Mutations in a helical minibinder against ribosomal protein bL21

The starting design is an 80-residue minibinder that lays two helices against the strands and loops of bL21, a protein of the large subunit of the bacterial ribosome.

Target sequence: MYAVLKTGGKQYKVAEGDVIQVEKVEGNVGDTVTLDQVLLVGADEDIQVGSPLVSGSAVTAEIVEQFKDKKILVFKKRRRKNYRRKNGHRQMVTRLKITGISK

Starting binder sequence: DPLLREAYQLLLDLLLFMTPRFWRRVLRAQRKLLRLLRMLRANGGRMSPRIRREMEAFAAEQKVLKAEMEQAAREEAAHQ

Here is the predicted structure of the unmutated complex.
Amino acid sequence: MYAVLKTGGKQYKVAEGDVIQVEKVEGNVGDTVTLDQVLLVGADEDIQVGSPLVSGSAVTAEIVEQFKDKKILVFKKRRRKNYRRKNGHRQMVTRLKITGISK
Amino acid sequence: DPLLREAYQLLLDLLLFMTPRFWRRVLRAQRKLLRLLRMLRANGGRMSPRIRREMEAFAAEQKVLKAEMEQAAREEAAHQ
Repeated sequence: MYAVLKTGGKQYKVAEGDVIQVEKVEGNVGDTVTLDQVLLVGADEDIQVGSPLVSGSAVTAEIVEQFKDKKILVFKKRRRKNYRRKNGHRQMVTRLKITGISK
Repeated sequence: DPLLREAYQLLLDLLLFMTPRFWRRVLRAQRKLLRLLRMLRANGGRMSPRIRREMEAFAAEQKVLKAEMEQAAREEAAHQ
């Protein structure tokens, strides 16, 4: 069984036991979170297509790690004279372990 | 049924590669497939010639959309 979920403006194909890295999700390491923006659920020969979301479906995950991703750097834009010091909005990343898919 | 399996795979690819630029078009594709699946179910799961023609048209349309999305991704990669 797998699902396509949307979080942080991106889409992920996941199955139980998978580990993914997504844009920050609030919570502490060890917490269980529910991701309810599910676009599609596949189970063997049965596929549920959402419109746009699959009603009644959710993906549960455990937070494994909260960290800042050093590869996501601030892209400089200059539309205003002063921003509040442009330094260091490092992108916060959450590593999730998929614990279940409810359909 | 190979045609149905192809339609599912095309939608899966669209959903996974979707960016904000293509969001509305991919959502439209999602709704079109859902409508076709309802027609198929109403026909007892049998692929009538009419349903087959519509599914083929859907697949052809989504292959074009997928190619547009892939081309857009190549252009963005070339600018990095």

All structures and binding outcomes here are computational predictions, and none has been measured.

On the binder's first helix, Y8, L11 and L12 rest against target I47, V49 and Y2, respectively. Binder L15 covers target L39 and L40, while binder L16 meets target V4, Y12 and K13. Binder L15 and the loop residue M18 also make backbone hydrogen bonds to target Q11. On the second helix, W23 lies against target K6, L37 touches target V49, and Q30 hydrogen-bonds to the target backbone. Each mutant is made from, and compared with, the best design so far, called the incumbent.

Changing Q to D at binder position 30 gives a mutant predicted to bind far more weakly. The glutamine hydrogen-bonds to the backbone of target L39, G50 and P52 and nestles against V49, G50 and P52. The mutant cannot be placed reliably on the target, so its contacts are unknown. Aspartate is shorter, is charged and cannot donate hydrogen bonds as an amide does, which probably makes it a poor partner for this backbone. Q30 stays.

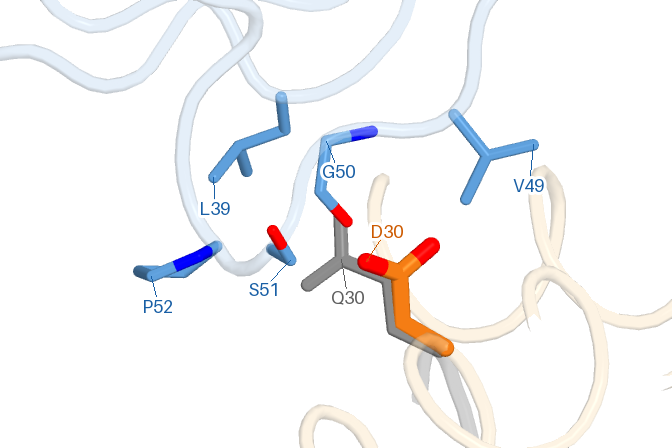
Q to D at position 30, overlaid on the incumbent's pose near target L39, V49, G50, S51 and P52, with the old side chain gray, the new one orange and target residues blue. Each close-up shows one of several predicted models, with close polar atoms joined by dashes; the description keeps to bonds found in a majority of the models.

With L to Q at position 27, predicted affinity is higher. The leucine, on the second helix, only grazes target P52, whereas the glutamine settles against it. Binder Q30 loses its packing against target G50 but keeps its hydrogen bonds. A plausible reading is that glutamine reaches the proline ring while its polar tip remains comfortable in water. This mutant becomes the incumbent.

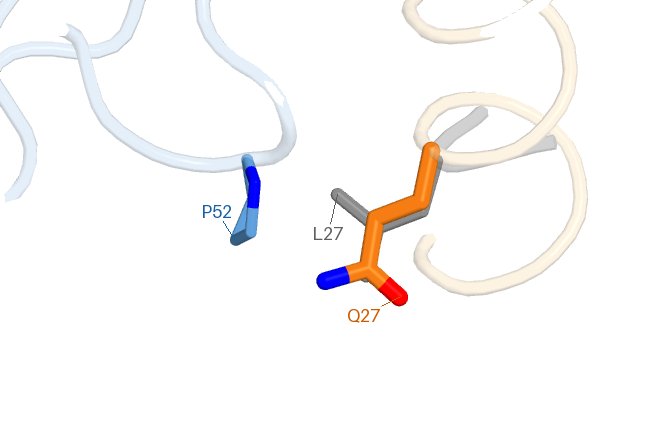
L to Q at position 27, beside target P52.

The mutant with L to D at position 34 is predicted to bind much more weakly. The leucine, further along the second helix, makes only glancing contact with target V49 and S51, yet the aspartate mutant has no trustworthy bound arrangement. Losing so light a contact seems too little to explain this. The cost may come from placing a short, charged group beside a valine, or from aspartate's poor fit in helices. The incumbent is unchanged.

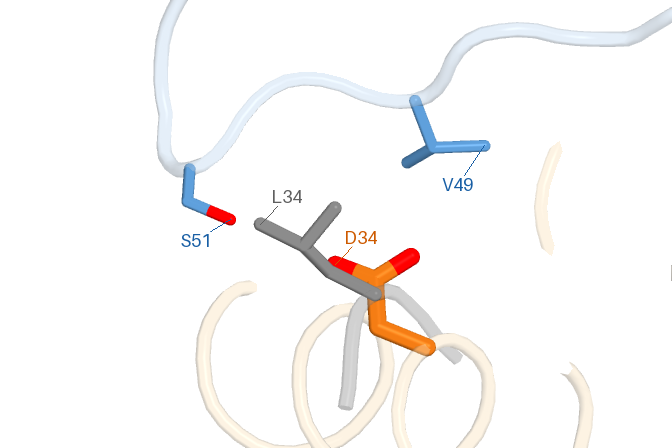
L to D at position 34, with target V49 and S51.

Replacing L with R at position 15 makes predicted affinity far lower. This first-helix leucine sits on the hydrophobic pair of target L39 and L40, with a backbone hydrogen bond to target Q11. No dependable pose emerges for the arginine mutant. Most likely its long, charged side chain cannot be buried on that greasy patch without a large penalty for shedding water. L15 is retained.

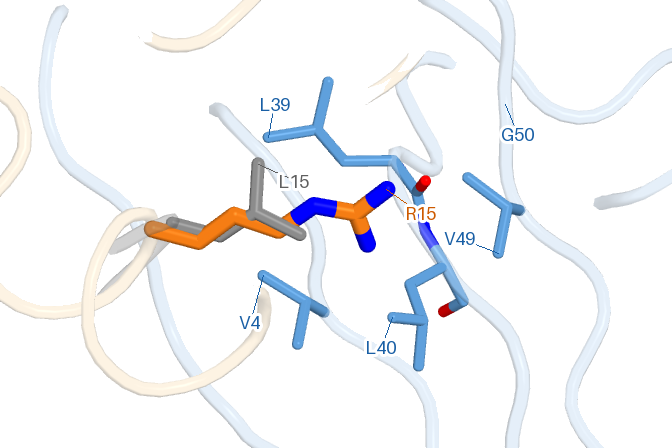
L to R at position 15, overlaid on the incumbent's pose among target V4, L39, L40, V49 and G50.

Mutating L to F at position 37 lowers predicted affinity. In the incumbent, this second-helix leucine just brushes target I47 and V49, and the phenylalanine presses more fully against both. The contacts therefore do not explain the loss, a reminder that more contact need not mean a better design. The mutation is dropped.

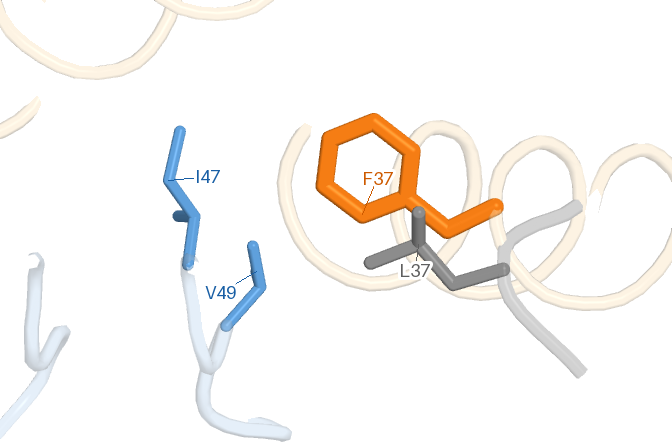
L to F at position 37, next to target I47 and V49.

The mutant carrying Y to I at position 8 is predicted to bind more tightly. The tyrosine leans on target I47, and the isoleucine keeps that contact while adding target E45. Its binder neighbors join in: D1 gains a backbone hydrogen bond to target E45, and L4 and R5 pack against the same residue. The smaller side chain may let the beginning of the first helix draw closer to this target loop. I8 is carried forward with Q27.

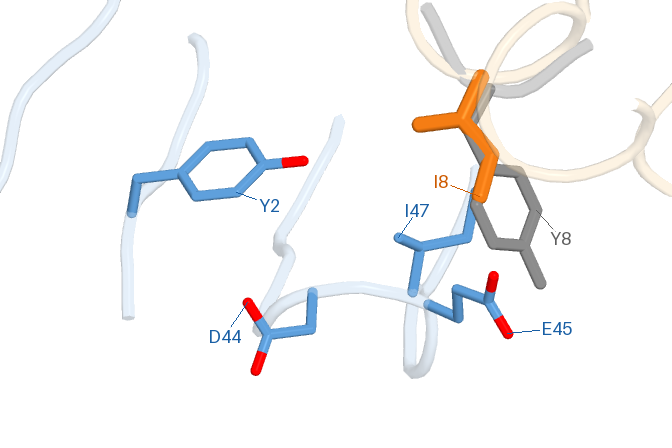
Y to I at position 8, with target Y2, D44, E45 and I47.

Two mutations together, D to N at position 1 and L to K at position 34, give higher predicted affinity. Binder N1 makes the same backbone hydrogen bond to target E45 as the aspartate does. Binder K34 preserves the packing on target V49 that the leucine has in this incumbent, and adds a hydrogen bond to target S51. Unlike aspartate at position 34, lysine offers a long hydrocarbon stem for the valine and holds its charge farther out. Removing a negative charge near target E45 could also help, and neither mutation is tested alone, so the credit cannot be assigned. Both enter the incumbent.

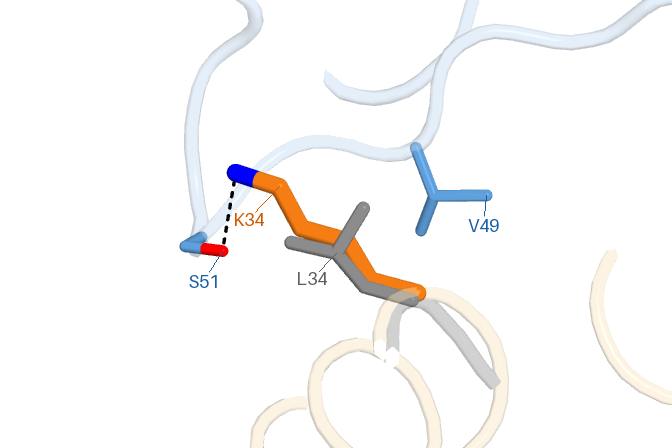
L to K at position 34, beside target V49 and S51.

With W to E at position 23, the binder is predicted to bind more tightly. In the incumbent, this second-helix tryptophan now lies against target L39 and P52. Glutamate gives up that packing and forms a salt bridge with target K6. Pairing with the lysine's positive charge appears to be worth more here than a large aromatic surface. E23 is kept.

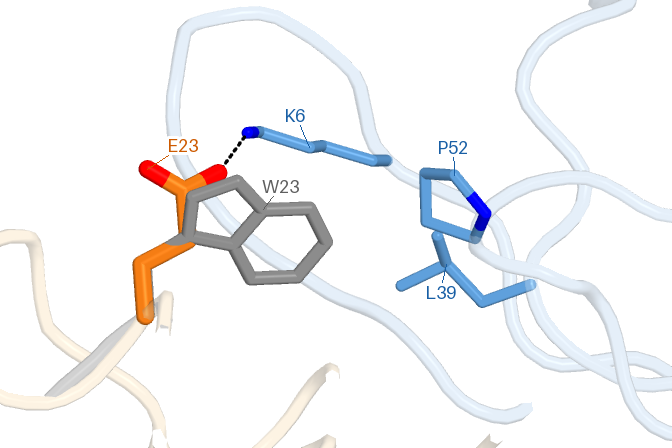
W to E at position 23, with target K6, L39 and P52.

Predicted affinity is lower after changing L to F at position 12. The leucine, in the first helix, fits against target Y2 and L40. The phenylalanine instead meets target V4 and K13, and binder L15 loses its own contact with V4. The ring seems to abandon a well-matched site and intrude on a neighbor's. The incumbent keeps L12.

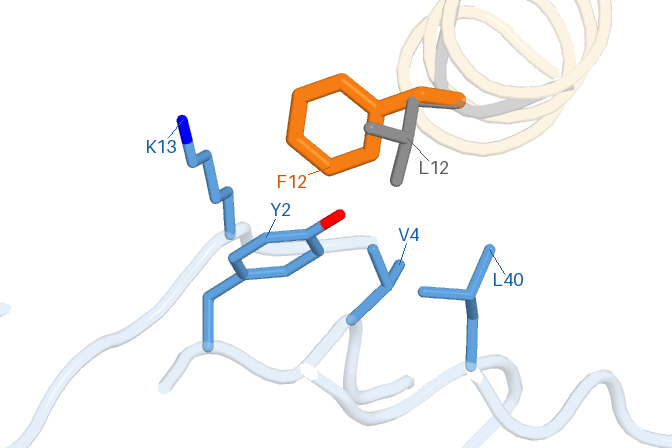
L to F at position 12, among target Y2, V4, K13 and L40.

The mutant with Q to Y at position 30 is predicted to bind far more weakly. Tyrosine lies against target L39, V49 and G50 and still hydrogen-bonds to the G50 backbone, but the glutamine's bonds to target L39 and P52 are gone. The losses spread, as binder L15, E23 and Q27 part from target L39, K6 and P52, respectively. Taken with the aspartate result, this suggests that the site needs both glutamine's size and its amide group. Q30 remains in place.

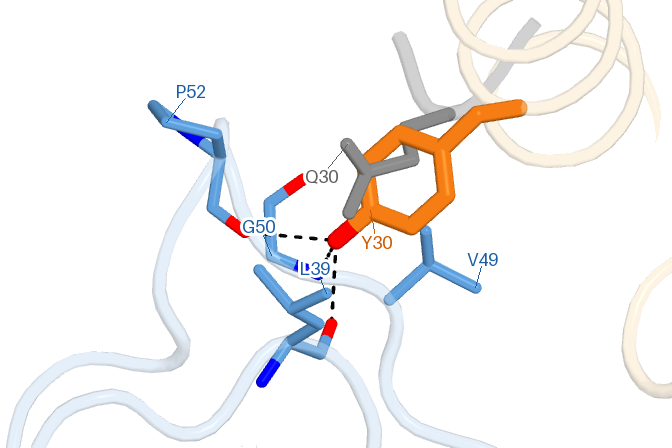
Q to Y at position 30, with target L39, V49, G50 and P52.

Changing L to W at position 37 leaves predicted affinity about the same. The leucine at this stage rests on target I47. Tryptophan spreads across target E45, D46 and I47 and hydrogen-bonds to the I47 backbone, while binder R41 loses its bond to that backbone. Binder L11 trades target V49 for L40, and binder L33 picks up target I47. These gains and losses may cancel, and since tryptophan is tolerated, bulk alone cannot explain the phenylalanine result. The incumbent stands.

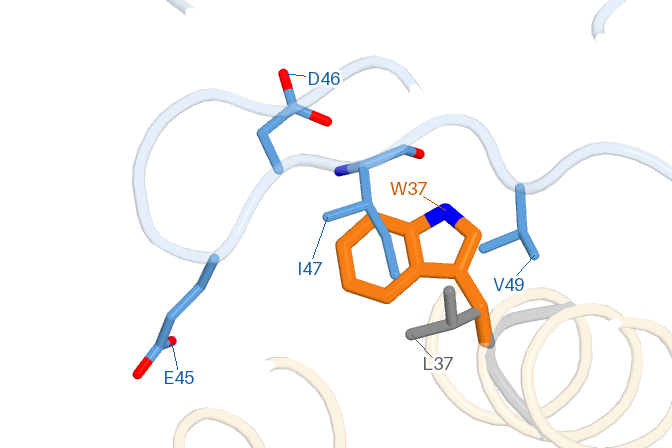
L to W at position 37, near target E45, D46, I47 and V49.

Mutating M to K at position 18 yields a binder predicted to bind more weakly. The methionine, in the loop between the helices, lies against target Q11 and makes a backbone hydrogen bond to it. Lysine keeps neither interaction and brings its positive charge close to target K6, while binder Q30 loses its packing on target P52. Charge repulsion and the lost hold on Q11 probably both contribute. M18 is retained.

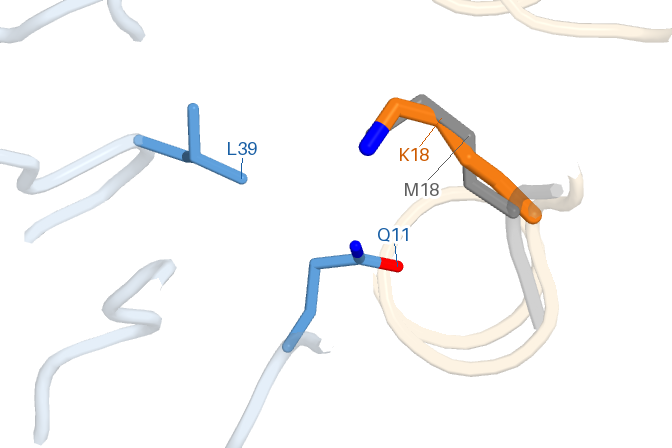
M to K at position 18, with target Q11 and L39.

With R to H at position 5, predicted affinity is essentially unchanged. The arginine, early in the first helix, packs against target E45 and forms a salt bridge with it. Histidine has no lasting contact with the target, and binder N1, L4 and I8 also let go of E45. These contacts thus seem dispensable, which cautions against crediting them for the earlier gain at position 8. R5 stays in the incumbent.

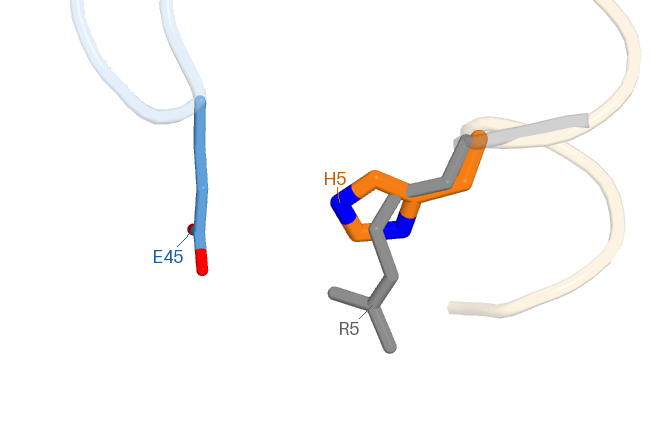
R to H at position 5, beside target E45.

The mutant with F to M at position 17 is predicted to bind about as tightly as the incumbent. At the end of the first helix, either side chain only skims target Q11, so exchanging one hydrophobic residue for the other presumably matters little to the interface. The mutation is not adopted.

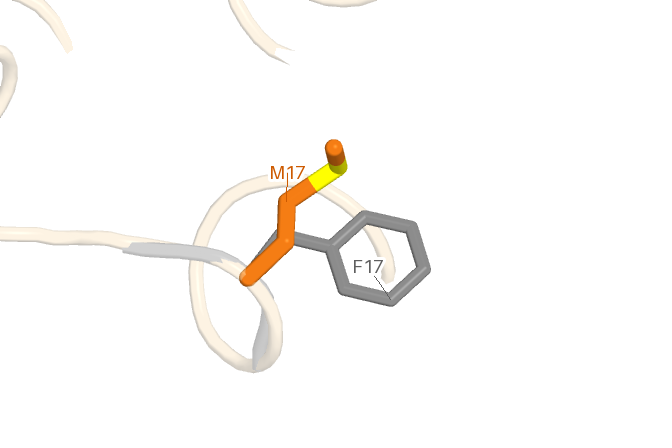
F to M at position 17, with no target residue near enough to be drawn.

Swapping R for K at position 21 makes no appreciable difference to predicted affinity. Neither residue, near the start of the second helix, holds a consistent contact with the target, and the positive charge is conserved. The incumbent keeps R21.

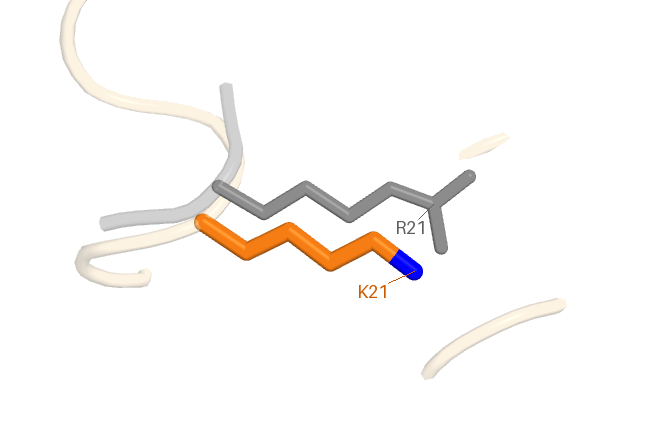
R to K at position 21, with no target residue close enough to show.

After L to A at position 37, predicted affinity is about level with the incumbent's. Alanine still touches target I47, and binder L33 gains a contact there too. Binder L11 loses target V49, and binder R41 loses its hydrogen bond to the target I47 backbone. A large side chain at position 37 is apparently unnecessary, but the small one brings no advantage, so L37 stays.

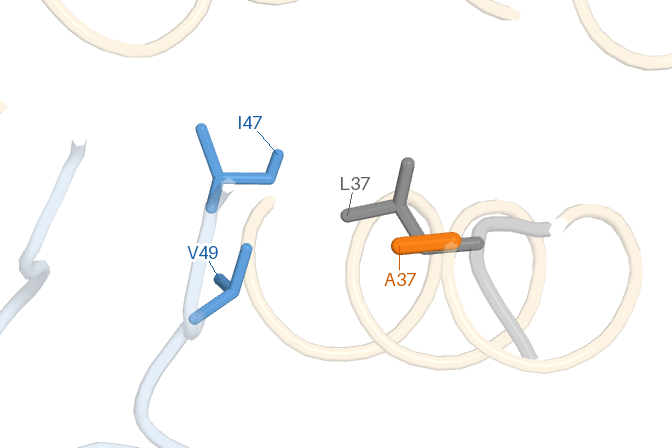
L to A at position 37, with target I47 and V49.

The best design of the series carries D to N at position 1, Y to I at position 8, W to E at position 23, L to Q at position 27 and L to K at position 34. It is predicted to bind far more tightly than the starting design, and its interface is modelled with confidence.

Its sequence: NPLLREAIQLLLDLLLFMTPRFERRVQRAQRKLKRLLRMLRANGGRMSPRIRREMEAFAAEQKVLKAEMEQAAREEAAHQ

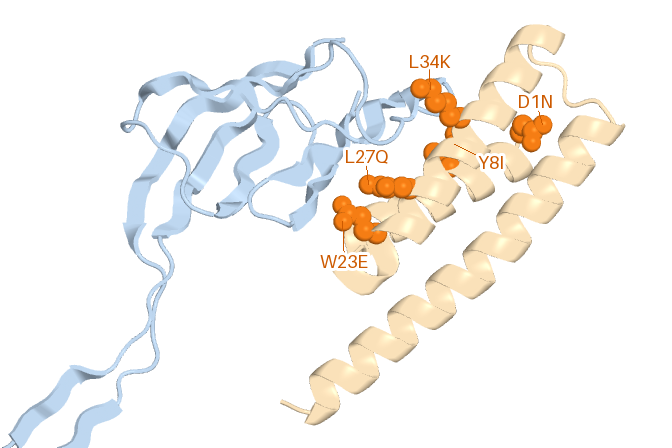
The whole final complex, with the target pale blue, the binder pale orange and the side chains that differ from the start as orange spheres.

The predictions favor a binder built around a hydrophobic first helix and a precisely placed glutamine on the second. Binder L15 covers target V4, L39 and L40, flanked by binder L11, L12 and L16, although positions 11 and 16 are not varied here. Binder Q30 hydrogen-bonds to the backbone of target L39, G50 and P52. Around this core, the predictions prefer a compact aliphatic residue at position 8 against target I47, methionine at 18 against target Q11, an acidic residue at 23 facing target K6, and glutamine at 27 on target P52. Lysine at 34, reaching across target V49 to S51, is favored in combination with asparagine at 1.

The changes to avoid most, judging by predicted affinity, are arginine at binder position 15, aspartate or tyrosine at 30, and aspartate at 34. Phenylalanine at 12 or 37 and a positive charge at 18, near target K6, are also disfavored. Binder positions 5, 17 and 21 tolerate the substitutions tried, and 37 accepts both alanine and tryptophan, so these offer the most room for variation while the core is held fixed.